# Editing a minibinder against a DUF1697 domain-containing protein

The target is a DUF1697 domain-containing protein from Listeriaceae.

Target sequence: MKYIIFLRAINVGGNRKIKMADLKEAFHSEGYPNITTYIQSGNVIAEREETNHEAIQQEVEALIKKHFDFDVPAVAFNLSEYEEVLKRNPFDEEKVMVHFLDRVPEEAAINNLGQLSQDDRDKSVLVGRFLFISLKAGVSDSLYSNKFVEKVLQVKATARNWNTVLKMAEKVNIK

Starting binder: QNFGMSEEEQISFAIREANKEVDKVLEEAFKEGLSLKEFRKKLRAKIKEFAKKYVSEKVKKSFLDQLGYYLFEVEQ

Predicted starting complex, target first:
């Protein structure tokens, strides 16, 4: 089974530096065949027999800790789940950000985000483990920093711009 | 004036300092139960303070955009 895996905040602002060659080597040494990466921001395509995305996330987090000594959240989607991000994007503008969540948030946390964001200029839509953000008002004034999303929804999250979402879909032959 | 600092160095330094304060404002907001309006106001004031202190007017817009992407923890 193929997984799309996003690592939170590696190689960002000079922090948590990991060379992509070393990342691939670490995955190979832990029994992952055929590792593909896209750019340096922790976009990984991996193969595993495991069907539980939470188990994959935990295994990858342990791998990163073991080989690089970083505490890096990992968020994983099988191809069927990843196809849903393309289908369920409700926005038609060019500036869309997606927060990928490690699990479905608790209902109370979802309601809290809804209340906090009700009249915000940046529109958001939560679908399962995807929080779609419209950045029509621009990135600099957005409510939806990654830390804010994690705190409100009580999950681990990592964001990607829509172009990266599309590039990863292309690499696994999803349209 | 930032003698000896390139535009890129000014922006990089300012982002790191601003992120430390953004972390403090976020923690404070959730501990104190600040409204969304109060949180945004406090955050914007801190970001303006750092822009004034560490970046020239020429690079201010670029700094604000790059800080936004940094807080999303994504590439532009």
């Amino acid at each position: 089974m193929k997984y799309i895996i996003f690592l939170r905040a590696i190689n960002v602002g000079g922090n948590r530096k990991i060379k992509m060659a070393d990342l691939k080597e670490a995955f190979h040494s832990e029994g992952y065949p055929n590792i593909t990466t896209y750019i340096q921001s922790g976009n990984v395509i991996a193969e595993r027999e495991e069907t539980n995305h939470e188990a994959i996330q935990q295994e990858v987090e342990a791998l990163i800790k073991k080989h690089f000594d970083f505490d890096v959240p990992a968020v994983a989607f099988n191809l069927s789940e990843y196809e849903e991000v393309l289908k369920r994007n409700p926005f038609d503008e060019e500036k869309v950000m997606v927060h990928f969540l490690d699990r479905v948030p608790e209902e109370a946390a979802i309601n809290n985000l809804g209340q906090l964001s009700q009249d915000d200029r940046d529109k958001s839509v939560l679908v399962g483990r995807f929080l779609f953000i419209s950045l029509k008002a621009g990135v600099s004034d957005s409510l939806y920093s990654n830390k804010f999303v994690e705190k409100v929804l009580q999950v681990k999250a990592t964001a990607r711009n829509w172009n990266t979402v599309l590039k990863m879909a292309e690499k696994v032959n999803i349209k | 004036q930032n003698f000896g600092m390139s535009e890129e160095e000014q922006i990089s330094f300012a982002i790191r300092e601003a992120n430390k304060e953004v972390d403090k404002v976020l923690e404070e907001a959730f501990k104190e139960g600040l409204s969304l309006k109060e949180f945004r106001k406090k955050l914007r004031a801190k970001i303006k303070e750092f822009a004034k202190k560490y970046v020239s007017e020429k690079v201010k817009k670029s700094f604000l955009d790059q800080l936004g992407y940094y807080l999303f923890e994504v590439e532009q």

All structures and binding effects described here are computed, not measured.

## Helix 3 and its neighbours

Is binding to the target diminished in the Y70H variant?

Result: No, predicted binding is enhanced. The binder's Tyr70, in helix 3, rests against target Gly13, whereas His70 has no lasting partner. In helix 2, binder Leu36 gains contact with target Ser117, and binder Phe39 with target Leu143. The smaller ring may let the binder settle better, though its own contacts do not explain the gain. This variant becomes the template, the best design so far, on which further edits are made.

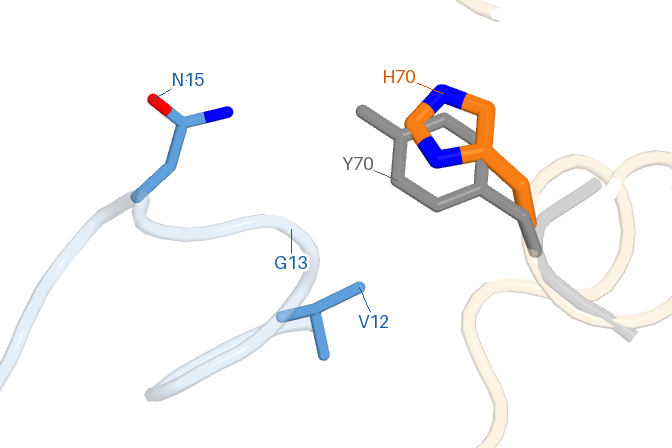
Y70H, with the old side chain in gray, the new one in orange and target Val12, Gly13 and Asn15 in blue. Each close-up shows one of several predicted models, with close polar atoms joined by dashes; a bond that most other predictions lack is treated as absent in the text.

Should F39L+E73G go into the affinity-maturation round?

Result: No, the pair is predicted to undermine binding. Glu73, in the binder's tail after helix 3, forms a salt bridge with target Arg8 and lies against target Ala9 and Asn146. Glycine gives these up and only grazes target Ala159. Binder Leu39 keeps the contact with target Phe148 but loses Leu143. Either loss could be responsible, and neither edit is kept.

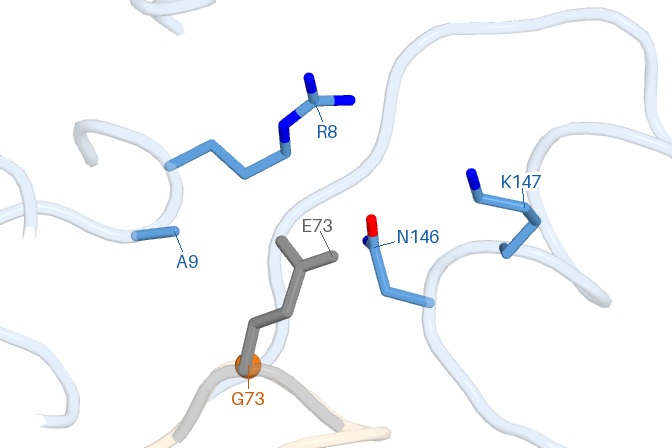
E73G beside target Arg8, Ala9, Asn146 and Lys147.

Would ordering L64F+L71K give a better binder than the template?

Result: No, a far worse one is expected. Binder Leu71 makes a backbone-to-backbone hydrogen bond with target Asn146, while Lys71 merely brushes target Ser145. Binder Phe64 loses leucine's faint contact with target Ser140. The whole binder shifts, and its Asp23 and Leu26 leave target Lys147 as helix 1 finds other partners. Lysine has the same backbone as leucine, so the missing hydrogen bond probably reflects this displacement, which either edit might cause. The template stands.

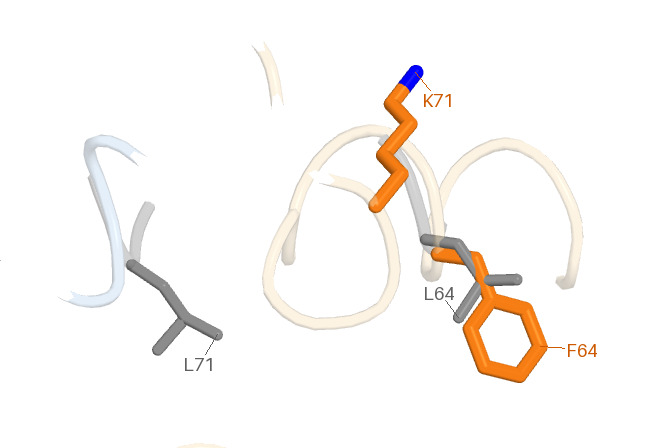
L64F+L71K, with the earlier binder superimposed on the variant's pose.

Does binding survive E73L intact?

Result: No, computed binding weakens sharply, and the binder can no longer be placed reliably on the target. Leucine is close to glutamate in size but cannot replace the salt bridge from binder Glu73 to target Arg8. Since this edit comes alone, it suggests that the position needs the acidic group and that bulk is no substitute. Glu73 stays.

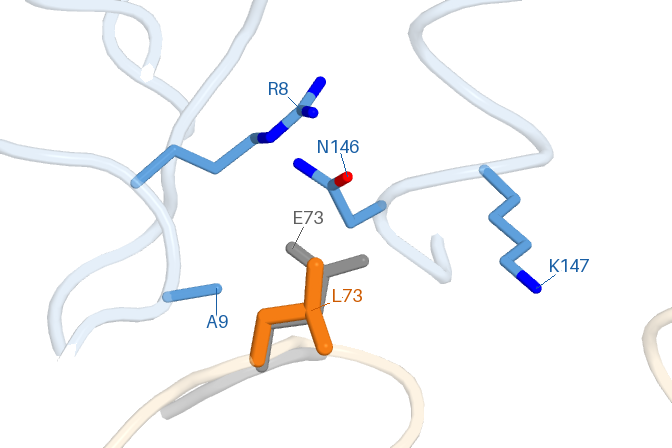
E73L with target Arg8, Ala9, Asn146 and Lys147.

Is binding diminished in the L26P+R44S+F72L variant?

Result: Yes, it is predicted to be greatly diminished, with no dependable bound arrangement. In the template, binder Leu26 lies against target Lys147, Phe148 and Lys151, and binder Arg44 pairs with target Asp141. Binder Phe72 nestles among target Met97, His99, Leu135, Val139, Ser142 and Tyr144. Proline may distort helix 1, serine removes a charge from helix 2, and leucine may underfill the phenylalanine's pocket. These effects cannot be separated, and all the edits are dropped.

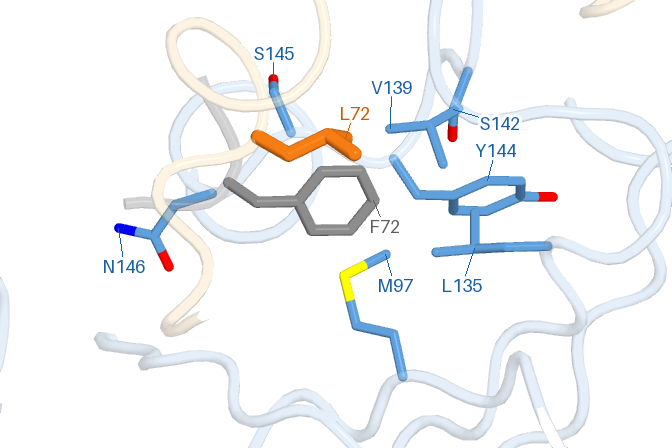
F72L among target Met97, Leu135, Val139, Ser142 and Tyr144.

## Helix 2 and the surface around target Leu143

Should L36Y+F39M go into the affinity-maturation round?

Result: It is optional, as modelled binding seems unaffected. Like leucine, binder Tyr36 contacts target Leu116 and Leu143. It trades target Ser117 for Asp120 and Tyr144, and hydrogen-bonds to Asp120 and the Leu143 backbone. Binder Met39, however, only skims target Leu143 and Phe148, where phenylalanine sits snugly. A gain may offset a loss, or both may matter little. The template is unchanged.

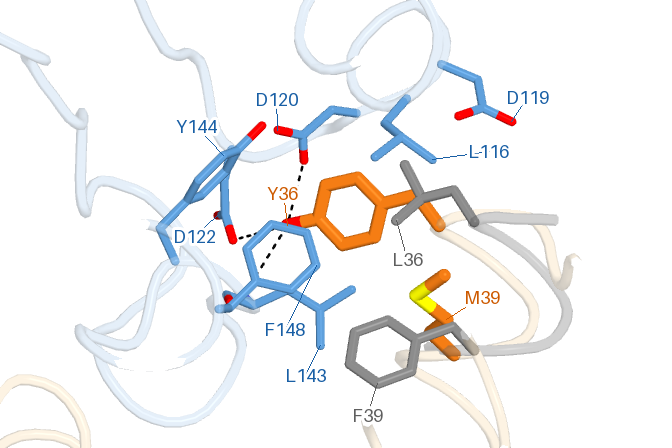
L36Y+F39M with target Leu116, Asp120, Leu143, Tyr144 and Phe148.

Would ordering N19A+L36M+D65E give a better binder?

Result: Yes, a far better one is predicted. Binder Met36 keeps leucine's contacts with target Leu116, Ser117 and Leu143 and also reaches Phe148. Binder Phe30 now meets that same ring, and binder Tyr69 meets target Met97. In helix 1, Ala19 sheds asparagine's glancing contact with target Lys147, while in helix 3, Glu65 touches target Val139 and Ser140 as lightly as aspartate does.

Flexible methionine may fit the hydrophobic patch better, and alanine and glutamate generally favor helices more than the residues they replace. No single edit can be credited, and all three enter the template.

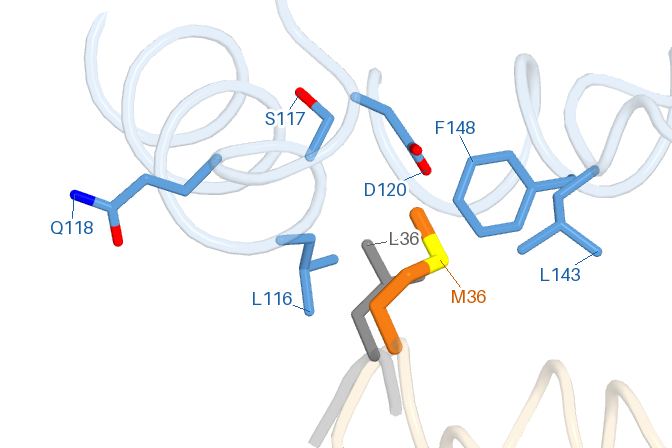
L36M with target Leu116, Ser117, Asp120, Leu143 and Phe148.

## Helix 1 and the target's lysines

Does binding survive D23A+L26N intact?

Result: No, predicted binding is much weaker, and no convincing complex emerges. Alanine removes the salt bridge between binder Asp23 and target Lys147. Asparagine puts a polar amide where binder Leu26 covers target Lys147, Phe148 and Lys151. Helix 1 plausibly loses both a charge pair and a hydrophobic anchor, in unknown proportion. Neither edit is retained.

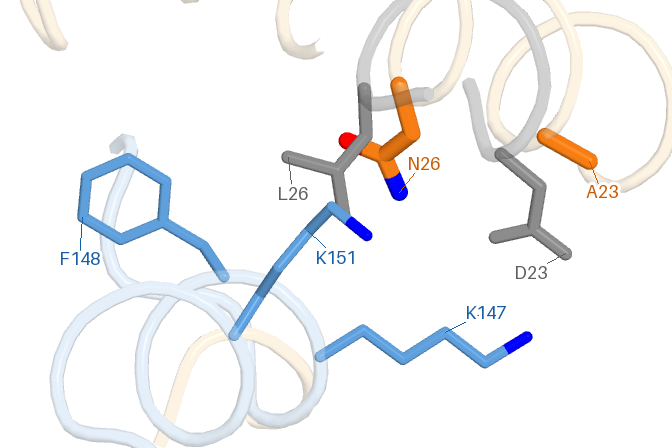
D23A+L26N overlaid on the template's pose, with target Lys147, Phe148 and Lys151.

Is binding diminished in the L26V variant?

Result: Yes, computed binding is diminished. Binder Val26 still meets target Phe148 but loses leucine's contacts with target Lys147 and Lys151. Valine is hydrophobic too, so the likely problem is its shorter reach toward the lysines' hydrocarbon stems, perhaps compounded by its poorer fit in a helix. The template keeps Leu26.

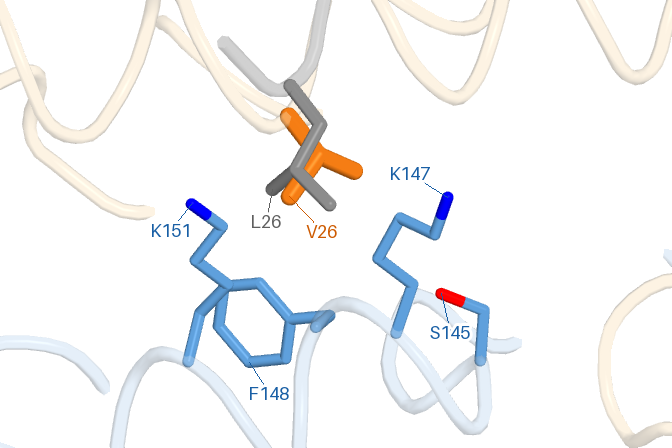
L26V facing target Ser145, Lys147, Phe148 and Lys151.

Should F30W+E73K go into the affinity-maturation round?

Result: No, it is expected to undermine binding severely, leaving the binder's placement uncertain. Binder Phe30 fits against target Phe148, Lys151 and Val152, where tryptophan may be too large. Binder Lys73 would offer target Arg8 a like charge in place of a salt bridge. That agrees with the other replacements of Glu73, so the tryptophan cannot be judged separately. Both edits are left out.

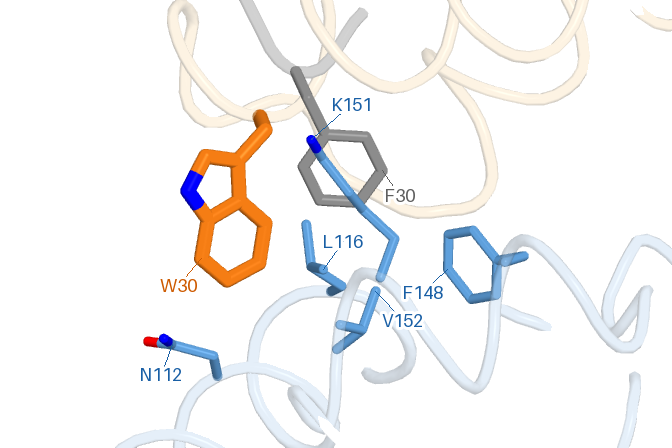
F30W with target Asn112, Leu116, Phe148, Lys151 and Val152.

## The periphery of the interface

Would ordering N2L give a better binder?

Result: No, an equivalent one is predicted. Position 2 lies in the binder's N-terminal loop, and neither asparagine nor leucine stays in touch with the target. That probably explains why exchanging a polar side chain for a hydrophobic one matters so little. The template keeps Asn2.

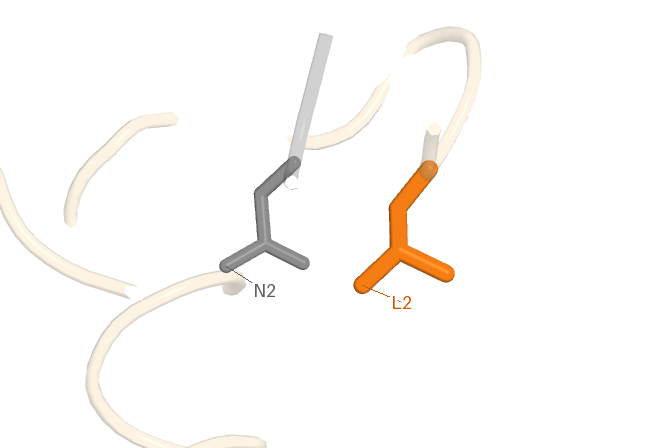
N2L, with the earlier binder superimposed on the variant's pose.

Does binding survive E65L intact?

Result: Yes, modelled binding is intact, though no better. Binder Leu65, like glutamate, only grazes target Val139 and Ser140. Elsewhere, binder Tyr69 loses target Met97 and binder Arg44 approaches the like-charged target Arg121, with no evident net cost. Position 65 seems too loosely engaged for a hydrophobic side chain to help, and Glu65 remains.

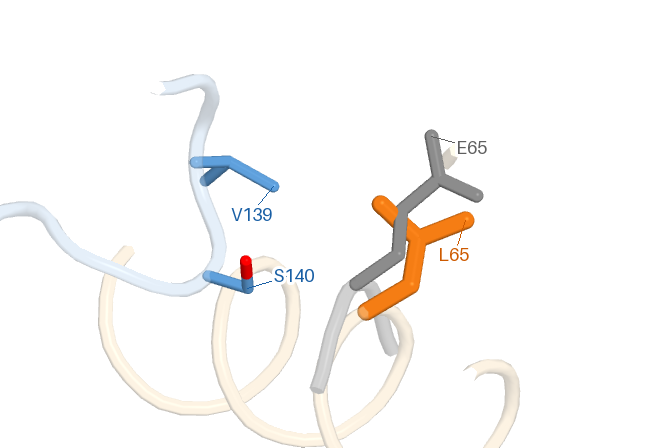
E65L next to target Val139 and Ser140.

## Charged and polar contacts of the helices and tail

Is binding diminished in the F30K+E32K+R40K variant?

Result: Yes, predicted binding falls steeply, and no trustworthy bound position is found. Binder Lys30 replaces the ring that lies against target Phe148, Lys151 and Val152, bringing positive charge to a surface already bearing lysines. Binder Arg40 pairs with target Asp120 and leans on target Leu143; lysine keeps its charge but lacks its broad guanidinium group. Binder Glu32 has no persistent target partner. Losing Phe30 is a plausible cause, but the variant does not isolate it. The template stands.

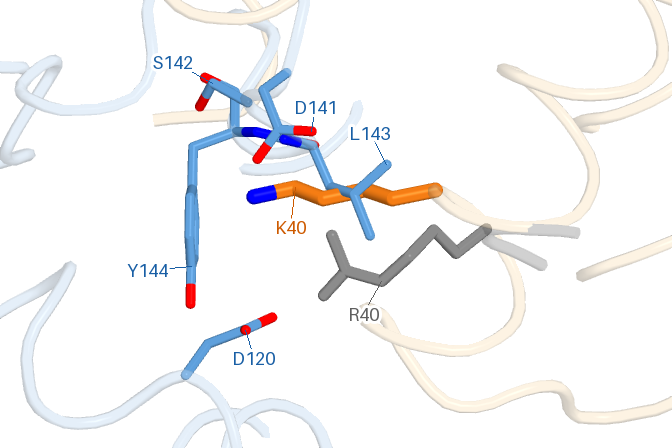
R40K overlaid on the template's pose, with target Asp120, Asp141, Ser142, Leu143 and Tyr144.

Should F39H+E75N go into the affinity-maturation round?

Result: Yes, it is predicted to boost binding. In the binder's tail, Glu75 hardly reaches target Asn11 and Asn161, whereas Asn75 hydrogen-bonds to the Asn11 backbone and rests on target Val12. Its amide can donate a hydrogen bond, which a carboxylate cannot. Binder His39 preserves phenylalanine's contacts with target Leu143 and Phe148. Beside it, binder Arg40 gains a salt bridge with target Asp122, although it also comes against the like-charged target Arg121. Either edit could supply the benefit, and both join the template.

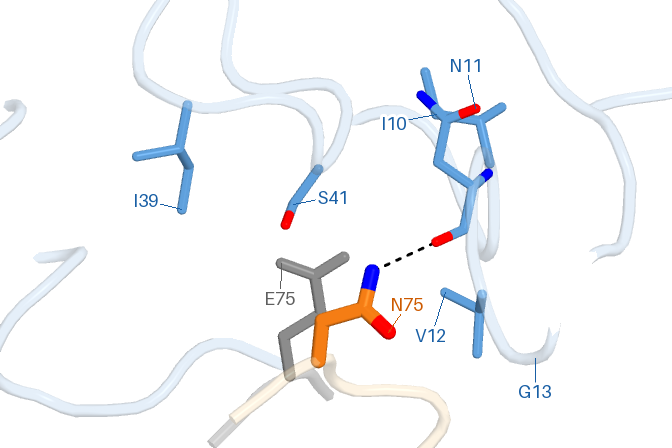
E75N with target Ile10, Asn11, Val12 and Gly13.

Would ordering E27T give a better binder?

Result: No, a worse one is expected. Binder Glu27, in helix 1, forms a salt bridge with target Lys151, while the short, neutral threonine finds no regular partner. Binder Leu43 gains contact with target Leu143, but binder Arg44 loses its packing against target Asp141. The missing charge pair is the simplest explanation, and Glu27 stays.

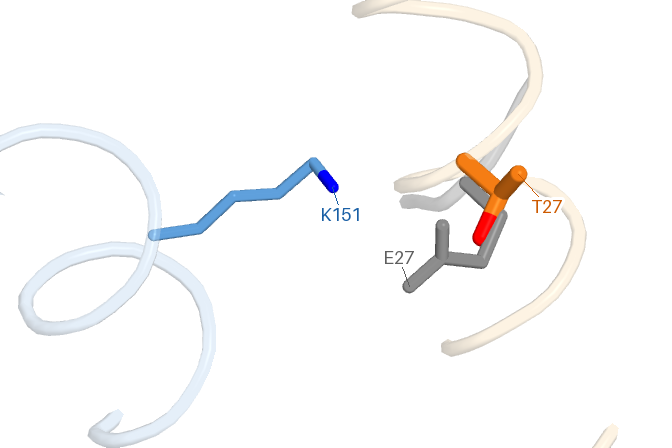
E27T opposite target Lys151.

## The whole interface

The best design overall carries N19A+L36M+F39H+D65E+Y70H+E75N. It is predicted to bind far better than the starting binder, and its interface is modelled with confidence.

Final binder: QNFGMSEEEQISFAIREAAKEVDKVLEEAFKEGLSMKEHRKKLRAKIKEFAKKYVSEKVKKSFLEQLGYHLFEVNQ

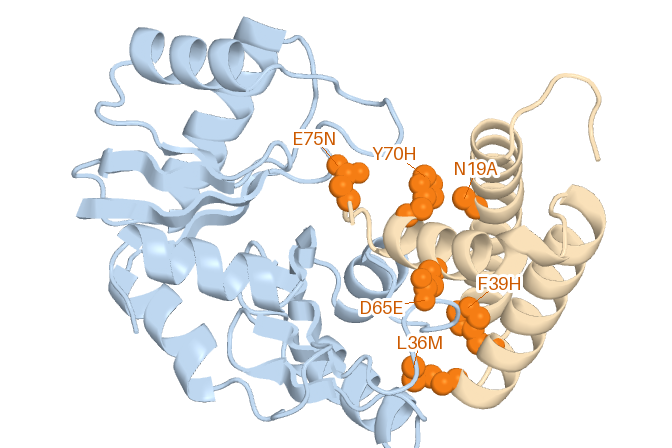
The final complex, with the target in pale blue, the binder in pale orange and side chains that differ from the start as orange spheres.

Along binder helix 1, the predictions favor hydrophobic side chains bordered by acids. Leu26 and Phe30 cover the region around target Phe148, while Asp23 and Glu27 pair with target Lys147 and Lys151. Single edits support leucine over valine at 26 and glutamate over threonine at 27.

In binder helix 2, they favor a flexible hydrophobic residue at 36 and a ring at 39, both against target Leu143 and Phe148. Arginines at 40 and 44 face target Asp120, Asp122 and Asp141. These preferences rest on contacts and combined edits, so they are less certain.

In binder helix 3 and the tail, they favor a backbone hydrogen bond from Leu71 to target Asn146, and an aromatic residue at 72 in the pocket lined by target Met97 and Tyr144. Binder Tyr69 and Val74 add hydrophobic packing nearby. An acid at 73 suits target Arg8, and a small amide at 75 appears to suit the backbone of target Asn11.

The predictions argue against removing or reversing the charge at binder position 73, or shortening the side chains at 26 and 27. More tentatively, they discourage proline or polar residues at 26, lysine at 30 and a smaller residue at 72. Leucine at the peripheral positions 2 and 65 is tolerated but brings no computed gain.